# Fitting a nanobody to an acidic surface

How does a binder grip a surface where acidic side chains lie among hydrophobic ones? Carboxylates are costly to bury without partners, while their nonpolar neighbours favor being covered. The glycine cleavage system H protein of Treponema denticola poses this problem across its strands and loops.

Target: MEIKEDVKYLESHEWFKKEGNIGIIGISDYAQSEMGDVVFIELPEVGDEVTADKACATVESVKAVFEIISPMTGKVVEINEELLDAPEKINEDAFGSWFFKVELKGESSKLMDAGKYKGLCK

Starting nanobody: QVQLVESGGGLVQPGGSLRLSCAASGFTVGLGIMIWVRQAPGKGPEWIAYIYRKNVVFRDDSTKGRFTISRDNAKNTLYLQMTSLKPEDTALYYCARLFPRTFEILYRGPGTQVTVSS

Structure prediction before any mutation:
């Protein structure tokens, strides 16, 4: 199980990486392992607004449908279109399979560093 | 925990109108496929209409002109507005969240009874 030290996490297992004024979201390696095989993902559209701590996307696995909670507030500027065609890449490389990028207006106050997040993973 | 609770059913005369509500908790109504289904006594379930993003799809034209599906994302609630009701509309009406890939029911509510009779 991989935990990246250079990103922050929500309790709901989304990771957040900040690159300048751009925020990037995905799900942790722990989250993809708990979900099982991912078969579908719904992403926001470019130009959409997302709000910190609100659901912004969905992931469907063979087990269930999971809501993805946004770690950030802002305008979506890019989506990872490879995941629309090959959502199983999330299982193969959770941290390499970023979902979308946002021009930041804010960040969730609930974001935690990797050390604290590791305590939530079994 | 996930919960869907329908309301607004009841007894109505032919030609009447009802608005059904489906209050959801534990998931976001606006982020996926929501559907109304009905089941008349002694019959299998019959889907009526679903809403997904900006799109509304009805199973057939006979209900499309009389029924309207909508949602209020702020209240996390799905609606079915029914007009020009007929005795054959008598059924248990329930809402559901679907798996987007398979269109199988992921969550459903217990339903609200609609009875159309004089």
């Amino acid at each position: 199980m991989e935990i990246k030290e250079d990103v922050k996490y929500l309790e709901s297992h989304e990771w957040f990486k900040k690159e300048g004024n751009i925020g990037i979201i995905g799900i942790s390696d722990y989250a993809q392992s708990e979900m099982g095989d991912v078969v579908f993902i719904e992403l926001p559209e470019v130009g959409d607004e997302v709000t910190a701590d609100k659901a912004c996307a969905t992931v469907e696995s063979v087990k269930a449908v999971f809501e993805i909670i946004s770690p950030m507030t802002g305008k979506v500027v890019e989506i990872n279109e490879e995941l629309l065609d090959a959502p199983e890449k999330i299982n193969e490389d959770a941290f390499g399979s970023w979902f979308f990028k946002v021009e930041l207006k804010g960040e969730s106050s609930k974001l935690m560093d990797a050390g604290k997040y590791k305590g939530l993973c079994k | 925990q996930v919960q869907l609770v329908e309301s607004g059913g009841g007894l109505v005369q032919p030609g009447g109108s009802l608005r059904l509500s489906c209050a959801a908790s534990g998931f976001t109504v606006g982020l996926g496929i929501m559907i109304w289904v009905r089941q008349a006594p002694g019959k299998g379930p019959e889907w009526i209409a679903y809403i997904y993003r900006k799109n509304v799809v009805f199973r057939d034209d006979s209900t499309k002109g009389r029924f309207t599906i909508s949602r209020d994302n702020a209240k996390n609630t799905l609606y079915l507005q029914m007009t020009s009701l007929k005795p054959e509309d008598t059924a248990l009406y329930y809402c559901a969240r679907l798996f987007p890939r398979t269109f199988e029911i992921l969550y459903r509510g217990p339903g609200t009874q609609v009875t159309v009779s004089s």

Numbering runs sequentially along each chain and follows no antibody scheme. All structures and binding effects here come from computation, not measurement.

Initially, the binder's CDR1 loop hydrogen-bonds to target E67 through T28 and touches target A55 through L31. In CDR2, Y52 hydrogen-bonds to target E42, while R53 engages target L43 and E45. CDR3 covers target V39, F40, E60 and V65. Each variant makes substitutions in the incumbent, the best binder design so far.

## 1. L31→D and P100→A

Does the L31→D, P100→A variant lose affinity? Yes, predicted affinity is lost. In the incumbent, L31 touches target A55, and P100 meets target F40 and E60. The variant has no reliable pose, and neither substitution can be blamed alone.

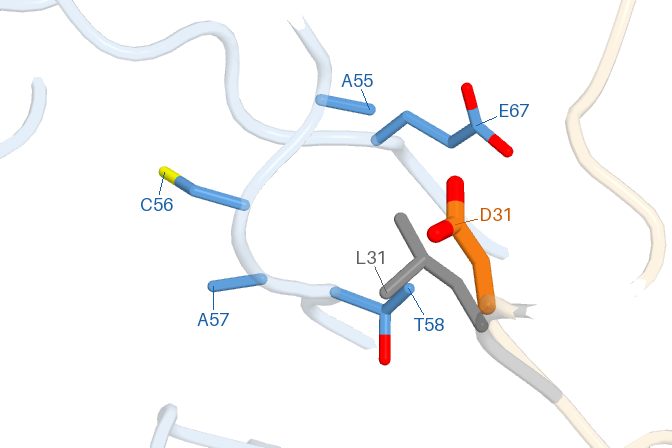
L31→D overlaid on the incumbent's pose, with the old side chain gray, the new one orange, and target A55, C56, A57, T58 and E67 blue. Only one of the repeated predictions is pictured each time, with dashes for its possible hydrogen bonds; a bond that most other predictions lack is treated as absent in the text.

## 2. F27→Y and Y107→F

Could F27→Y with Y107→F boost binding? No, predicted binding falls. Binder F27 only grazes target E67, and binder Y107 has no lasting contact, so these contacts leave the decline unexplained.

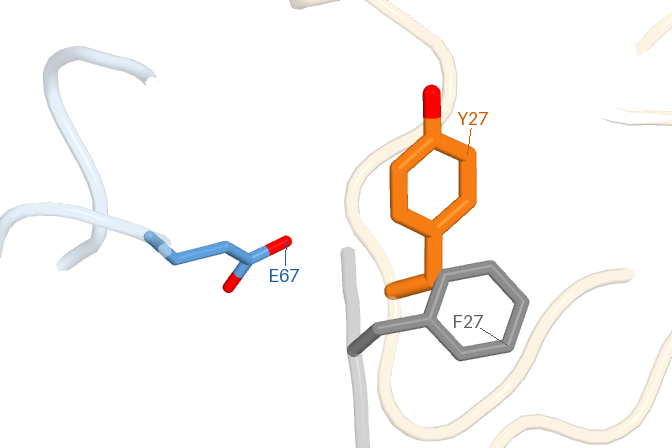
F27→Y beside target E67.

## 3. F27→D and R53→V

Does the F27→D, R53→V variant enhance binding? No, it reduces modelled binding. Valine cannot reproduce arginine's salt bridge to target E45, and aspartate may repel target E67. Both explanations are tentative, since the variant's placement is uncertain.

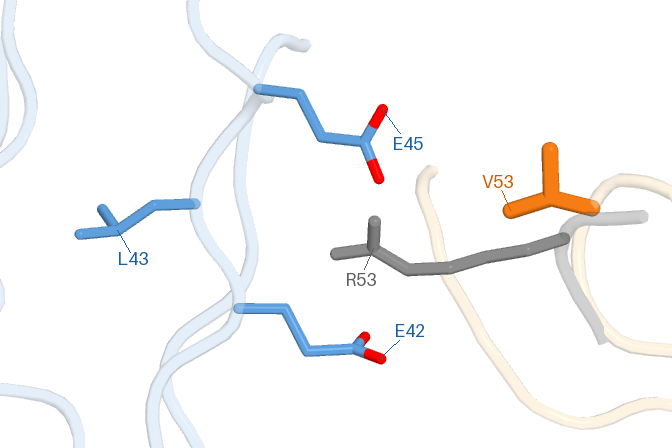
R53→V overlaid on the incumbent's pose, near target E42, L43 and E45.

## 4. F27→W and F99→M

If you try F27→W with F99→M, what do you anticipate? A decline is predicted. Binder F99 rests against target E60 and V65. Losing its ring may matter, but no dependable pose emerges to show this.

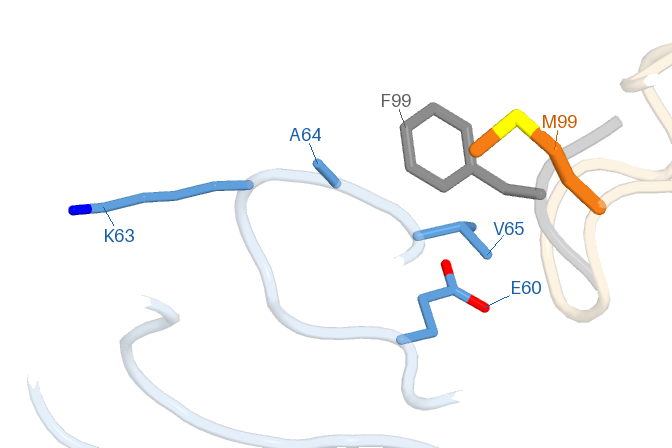
F99→M beside target E60, K63, A64 and V65.

## 5. L31→K and G32→H

Do L31→K and G32→H make the nanobody bind better? No, it is predicted to bind worse, in no clear orientation. Positive charge might seem to suit an acidic target, but binder L31 touches the target's nonpolar A55. Histidine also adds bulk where glycine brushes target E42.

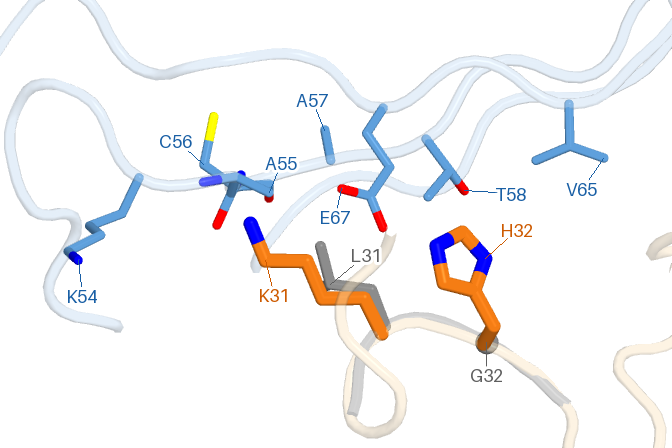
L31→K and G32→H overlaid on the incumbent's pose, near target K54 through T58, V65 and E67.

## 6. F27→Y and R101→Y

Is F27→Y with R101→Y likely to harm binding? Yes, harm is predicted. The original side chains skim target E67 and lean on target V39, respectively. Their replacements cannot be placed reliably, leaving the cause open.

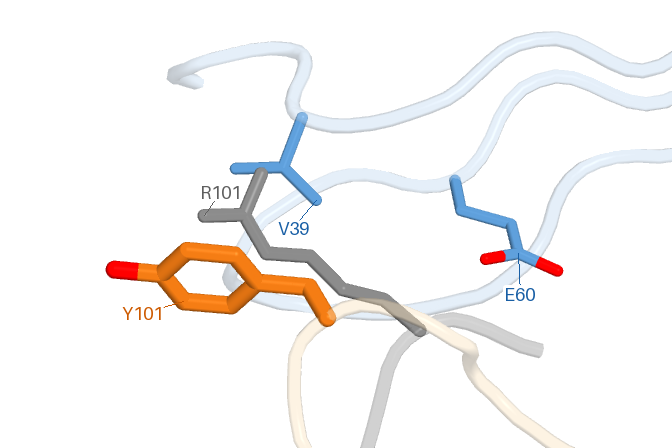
R101→Y beside target V39 and E60.

## 7. F27→L and P100→Y

Does the F27→L, P100→Y variant lose affinity? No, predicted affinity rises greatly, and it becomes the incumbent. Binder L27 still only grazes target E67. Binder Y100 keeps contact with target F40 and adds a backbone hydrogen bond to target E60, plausibly because replacing proline frees an amide NH.

Elsewhere, binder G32 gains a backbone hydrogen bond to target E42 as binder Y52 loses its bond there, and binder K54 forms a salt bridge with target E45. The credit belongs to the pair of substitutions.

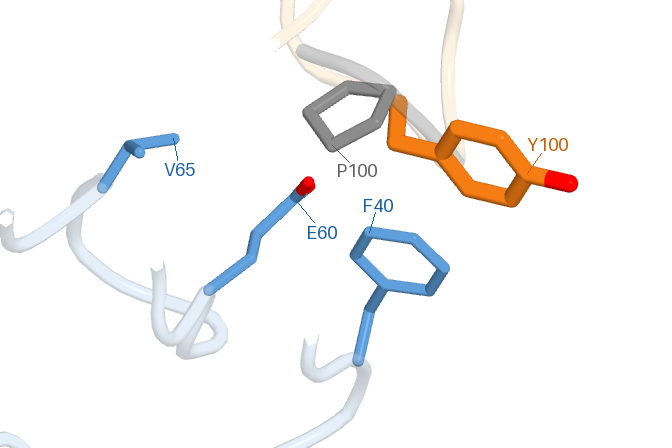
P100→Y beside target F40, E60 and V65.

## 8. L31→N

Could L31→N boost binding? No, predicted binding drops sharply. The incumbent's leucine now lies across target A55, C56, A57 and T58. Polar asparagine probably suits this largely nonpolar patch poorly, though its own contacts remain unresolved.

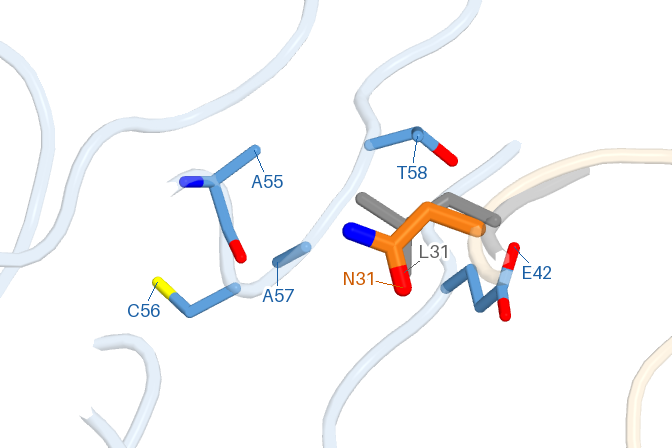
L31→N overlaid on the incumbent's pose, near target E42 and A55 through T58.

## 9. L31→I and Y100→E

Does the L31→I, Y100→E variant enhance binding? No, it greatly reduces computed binding. Glutamate brings negative charge near target E60, while isoleucine reshapes the side chain facing target A55 through T58. Repulsion is plausible, but there is no trustworthy pose to confirm it.

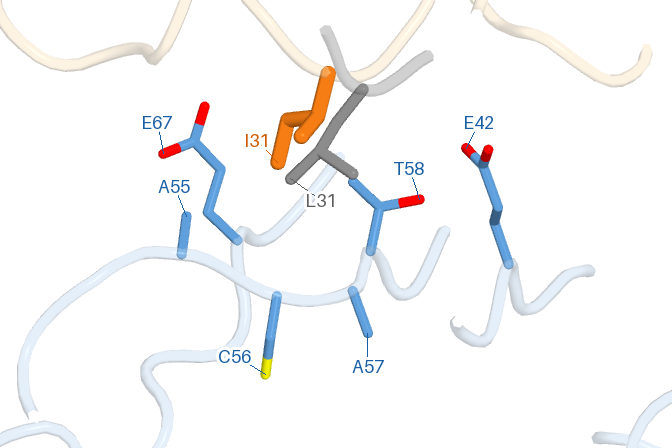
L31→I beside target E42, A55 through T58, and E67.

## 10. L27→W and Y100→F

What would you expect from L27→W with Y100→F? The prediction is a decline. Binder W27 reaches target T58, V65 and E67, and binder F100 preserves tyrosine's contacts. However, binder F99 loses touch with target A64, so new packing may come at a neighbour's expense.

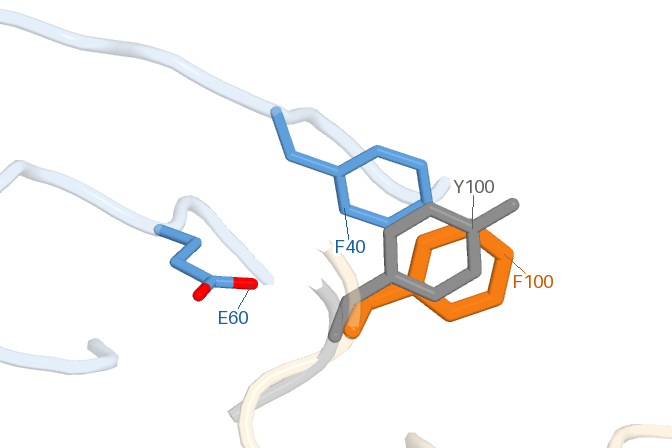
Y100→F beside target F40 and E60.

## 11. Y100→A and R101→Y

Do Y100→A and R101→Y make binding better? Yes, predicted binding goes up, and both are carried forward. Binder A100 retains the contact with target F40 and the backbone bond to target E60, so neither requires a ring. Binder Y101 stays against target V39 and adds its own backbone bond to that glutamate, which may explain the pair's gain.

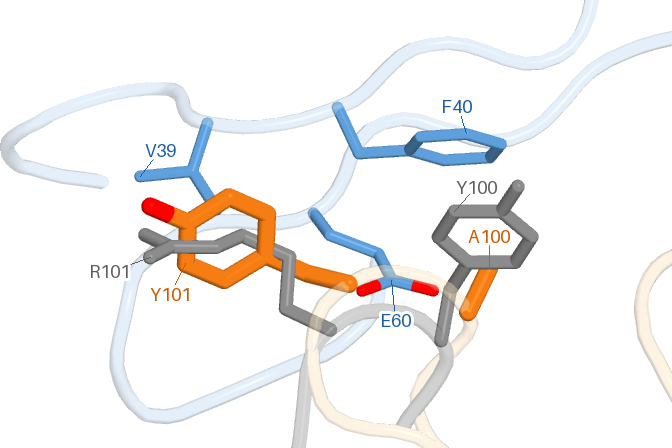
R101→Y and Y100→A beside target V39, F40 and E60.

## 12. L31→V

Is L31→V likely to be harmful? No, it is predicted to help, giving a new incumbent. Valine keeps target A55, C56 and T58 and trades A57 for E67. Binder T28 gains contact with target A55, suggesting that the shorter side chain lets CDR1 settle closer. Binder R53 now leans on target E42, giving up its hydrogen bond to the target's L43 backbone and its salt bridge to E45.

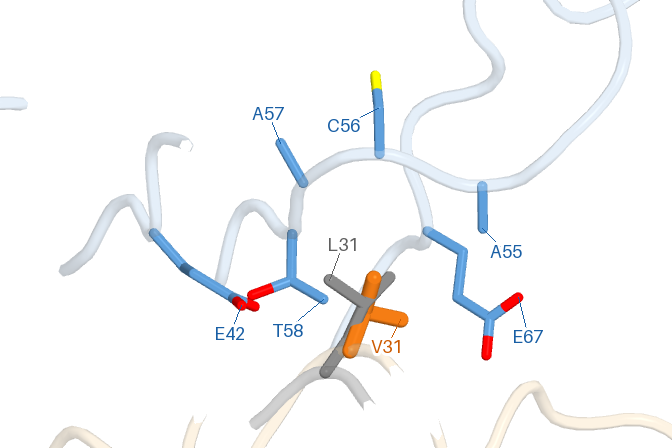
L31→V beside target E42, A55 through T58, and E67.

## 13. V31→Y

Does the V31→Y variant lose affinity? Yes, the predicted loss is large. Tyrosine reaches target E42 and A57 and hydrogen-bonds to the C56 backbone, but leaves T58 and E67. Binder R53 recovers its earlier bonds, yet both it and binder K54 lose salt bridges to target D48. The bulky ring may therefore disturb CDR2 as well.

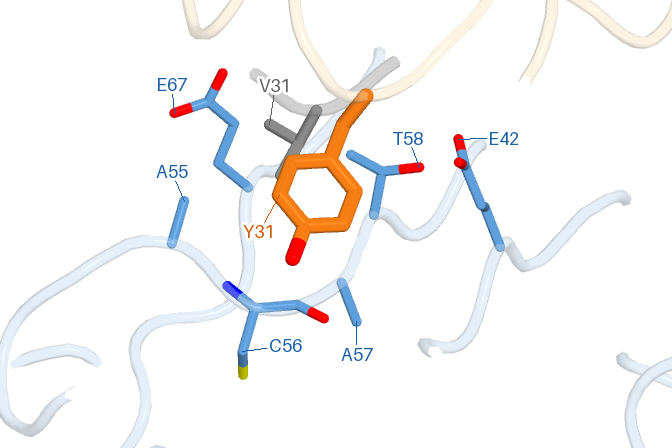
V31→Y beside target E42, A55 through T58, and E67.

## 14. A100→L

Could A100→L strengthen binding? No, modelled binding weakens greatly. The backbone bond to target E60 survives, but contact with target F40 disappears, as does binder R53's salt bridge to target D48. Since the larger tyrosine fits here in an earlier incumbent, shape or context seems a likelier cause than size alone.

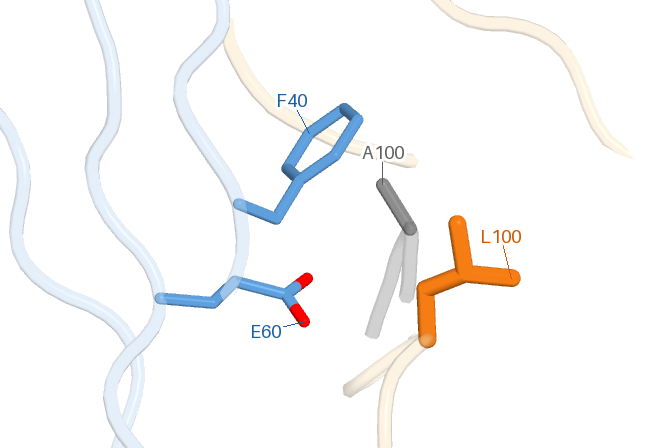
A100→L beside target F40 and E60.

## 15. L106→I

Does the L106→I variant enhance binding? No, predicted binding is essentially unaltered, and the incumbent stays. Both isomers rest on target V65, which apparently accepts either branching pattern.

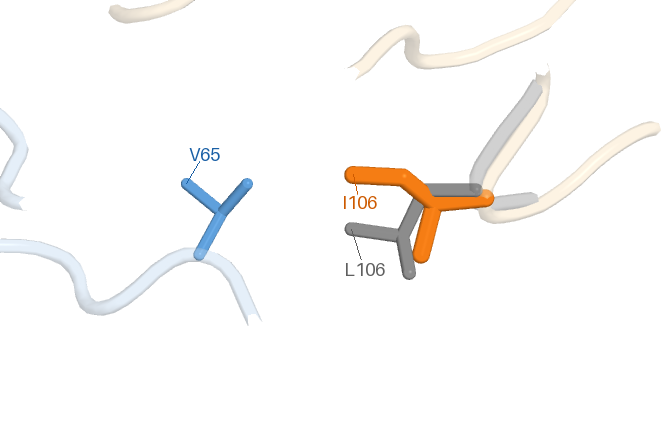
L106→I beside target V65.

## 16. Y101→K

If you try Y101→K, what do you anticipate? Essentially no change is predicted, so tyrosine remains. Lysine loses the ring's contact with target F40 but keeps target V39 and the backbone bond to E60, suggesting that the ring is dispensable.

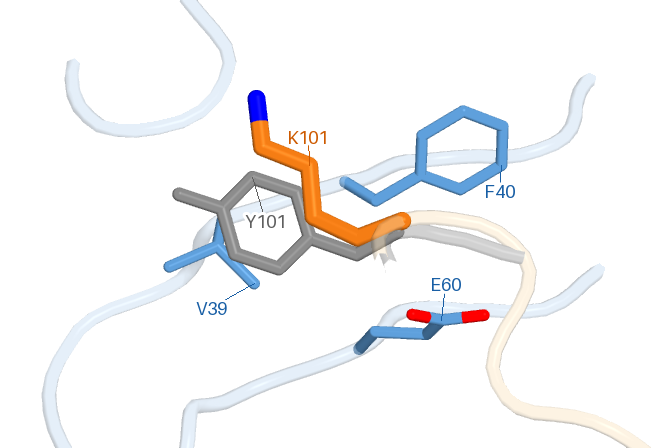
Y101→K beside target V39, F40 and E60.

## 17. L27→H and F99→N

Do L27→H and F99→N make the nanobody bind better? No, it is predicted to bind far worse. Binder L27 hardly meets target E67, whereas binder F99 spans target E60, K63, A64 and V65. Losing that broad contact is a plausible cause, but the substitutions come together and the resulting pose is uncertain.

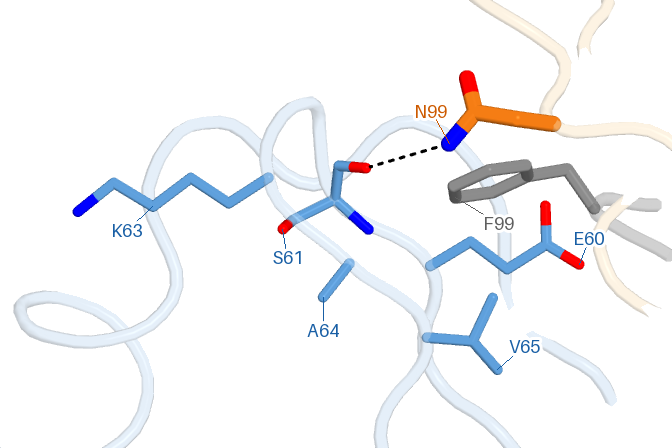
F99→N beside target E60, S61, K63, A64 and V65.

## What this target wants

The best design carries F27→L, L31→V, P100→A and R101→Y. It has a confidently modelled interface and is predicted to bind far better than the start.

Final nanobody: QVQLVESGGGLVQPGGSLRLSCAASGLTVGVGIMIWVRQAPGKGPEWIAYIYRKNVVFRDDSTKGRFTISRDNAKNTLYLQMTSLKPEDTALYYCARLFAYTFEILYRGPGTQVTVSS

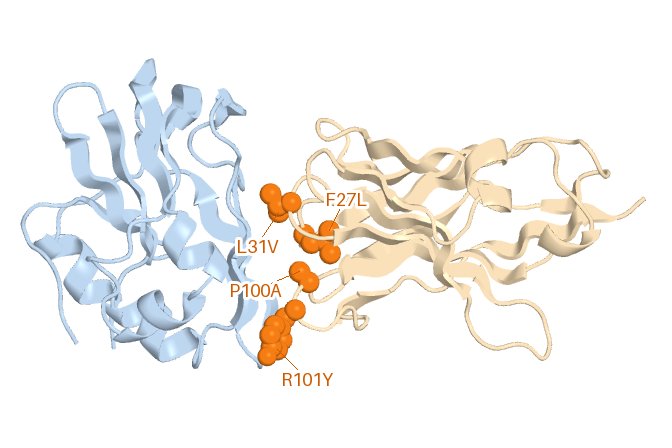
The final complex, with the target pale blue, the binder pale orange and the substituted side chains as orange spheres.

In CDR3, the predictions favor backbone hydrogen bonds from binder positions 100 and 101 to target E60. Alanine suits 100, while tyrosine or lysine serves at 101. Alongside them, the favored design keeps aromatic F99 over target V65, with leucine or isoleucine at binder position 106.

In CDR1, they favor small, nonpolar valine at 31, with binder T28 and G32 hydrogen-bonding to target E67 and E42. Positive charge sits where it finds partners: binder R53 and K54 among target E42, E45 and D48, and binder R97 beside target E67.

The predictions argue against asparagine or tyrosine at binder position 31 and leucine at 100. Charge at 31, glutamate at 100, and replacing binder R53 or F99 also look unfavorable, though that evidence comes only from paired substitutions.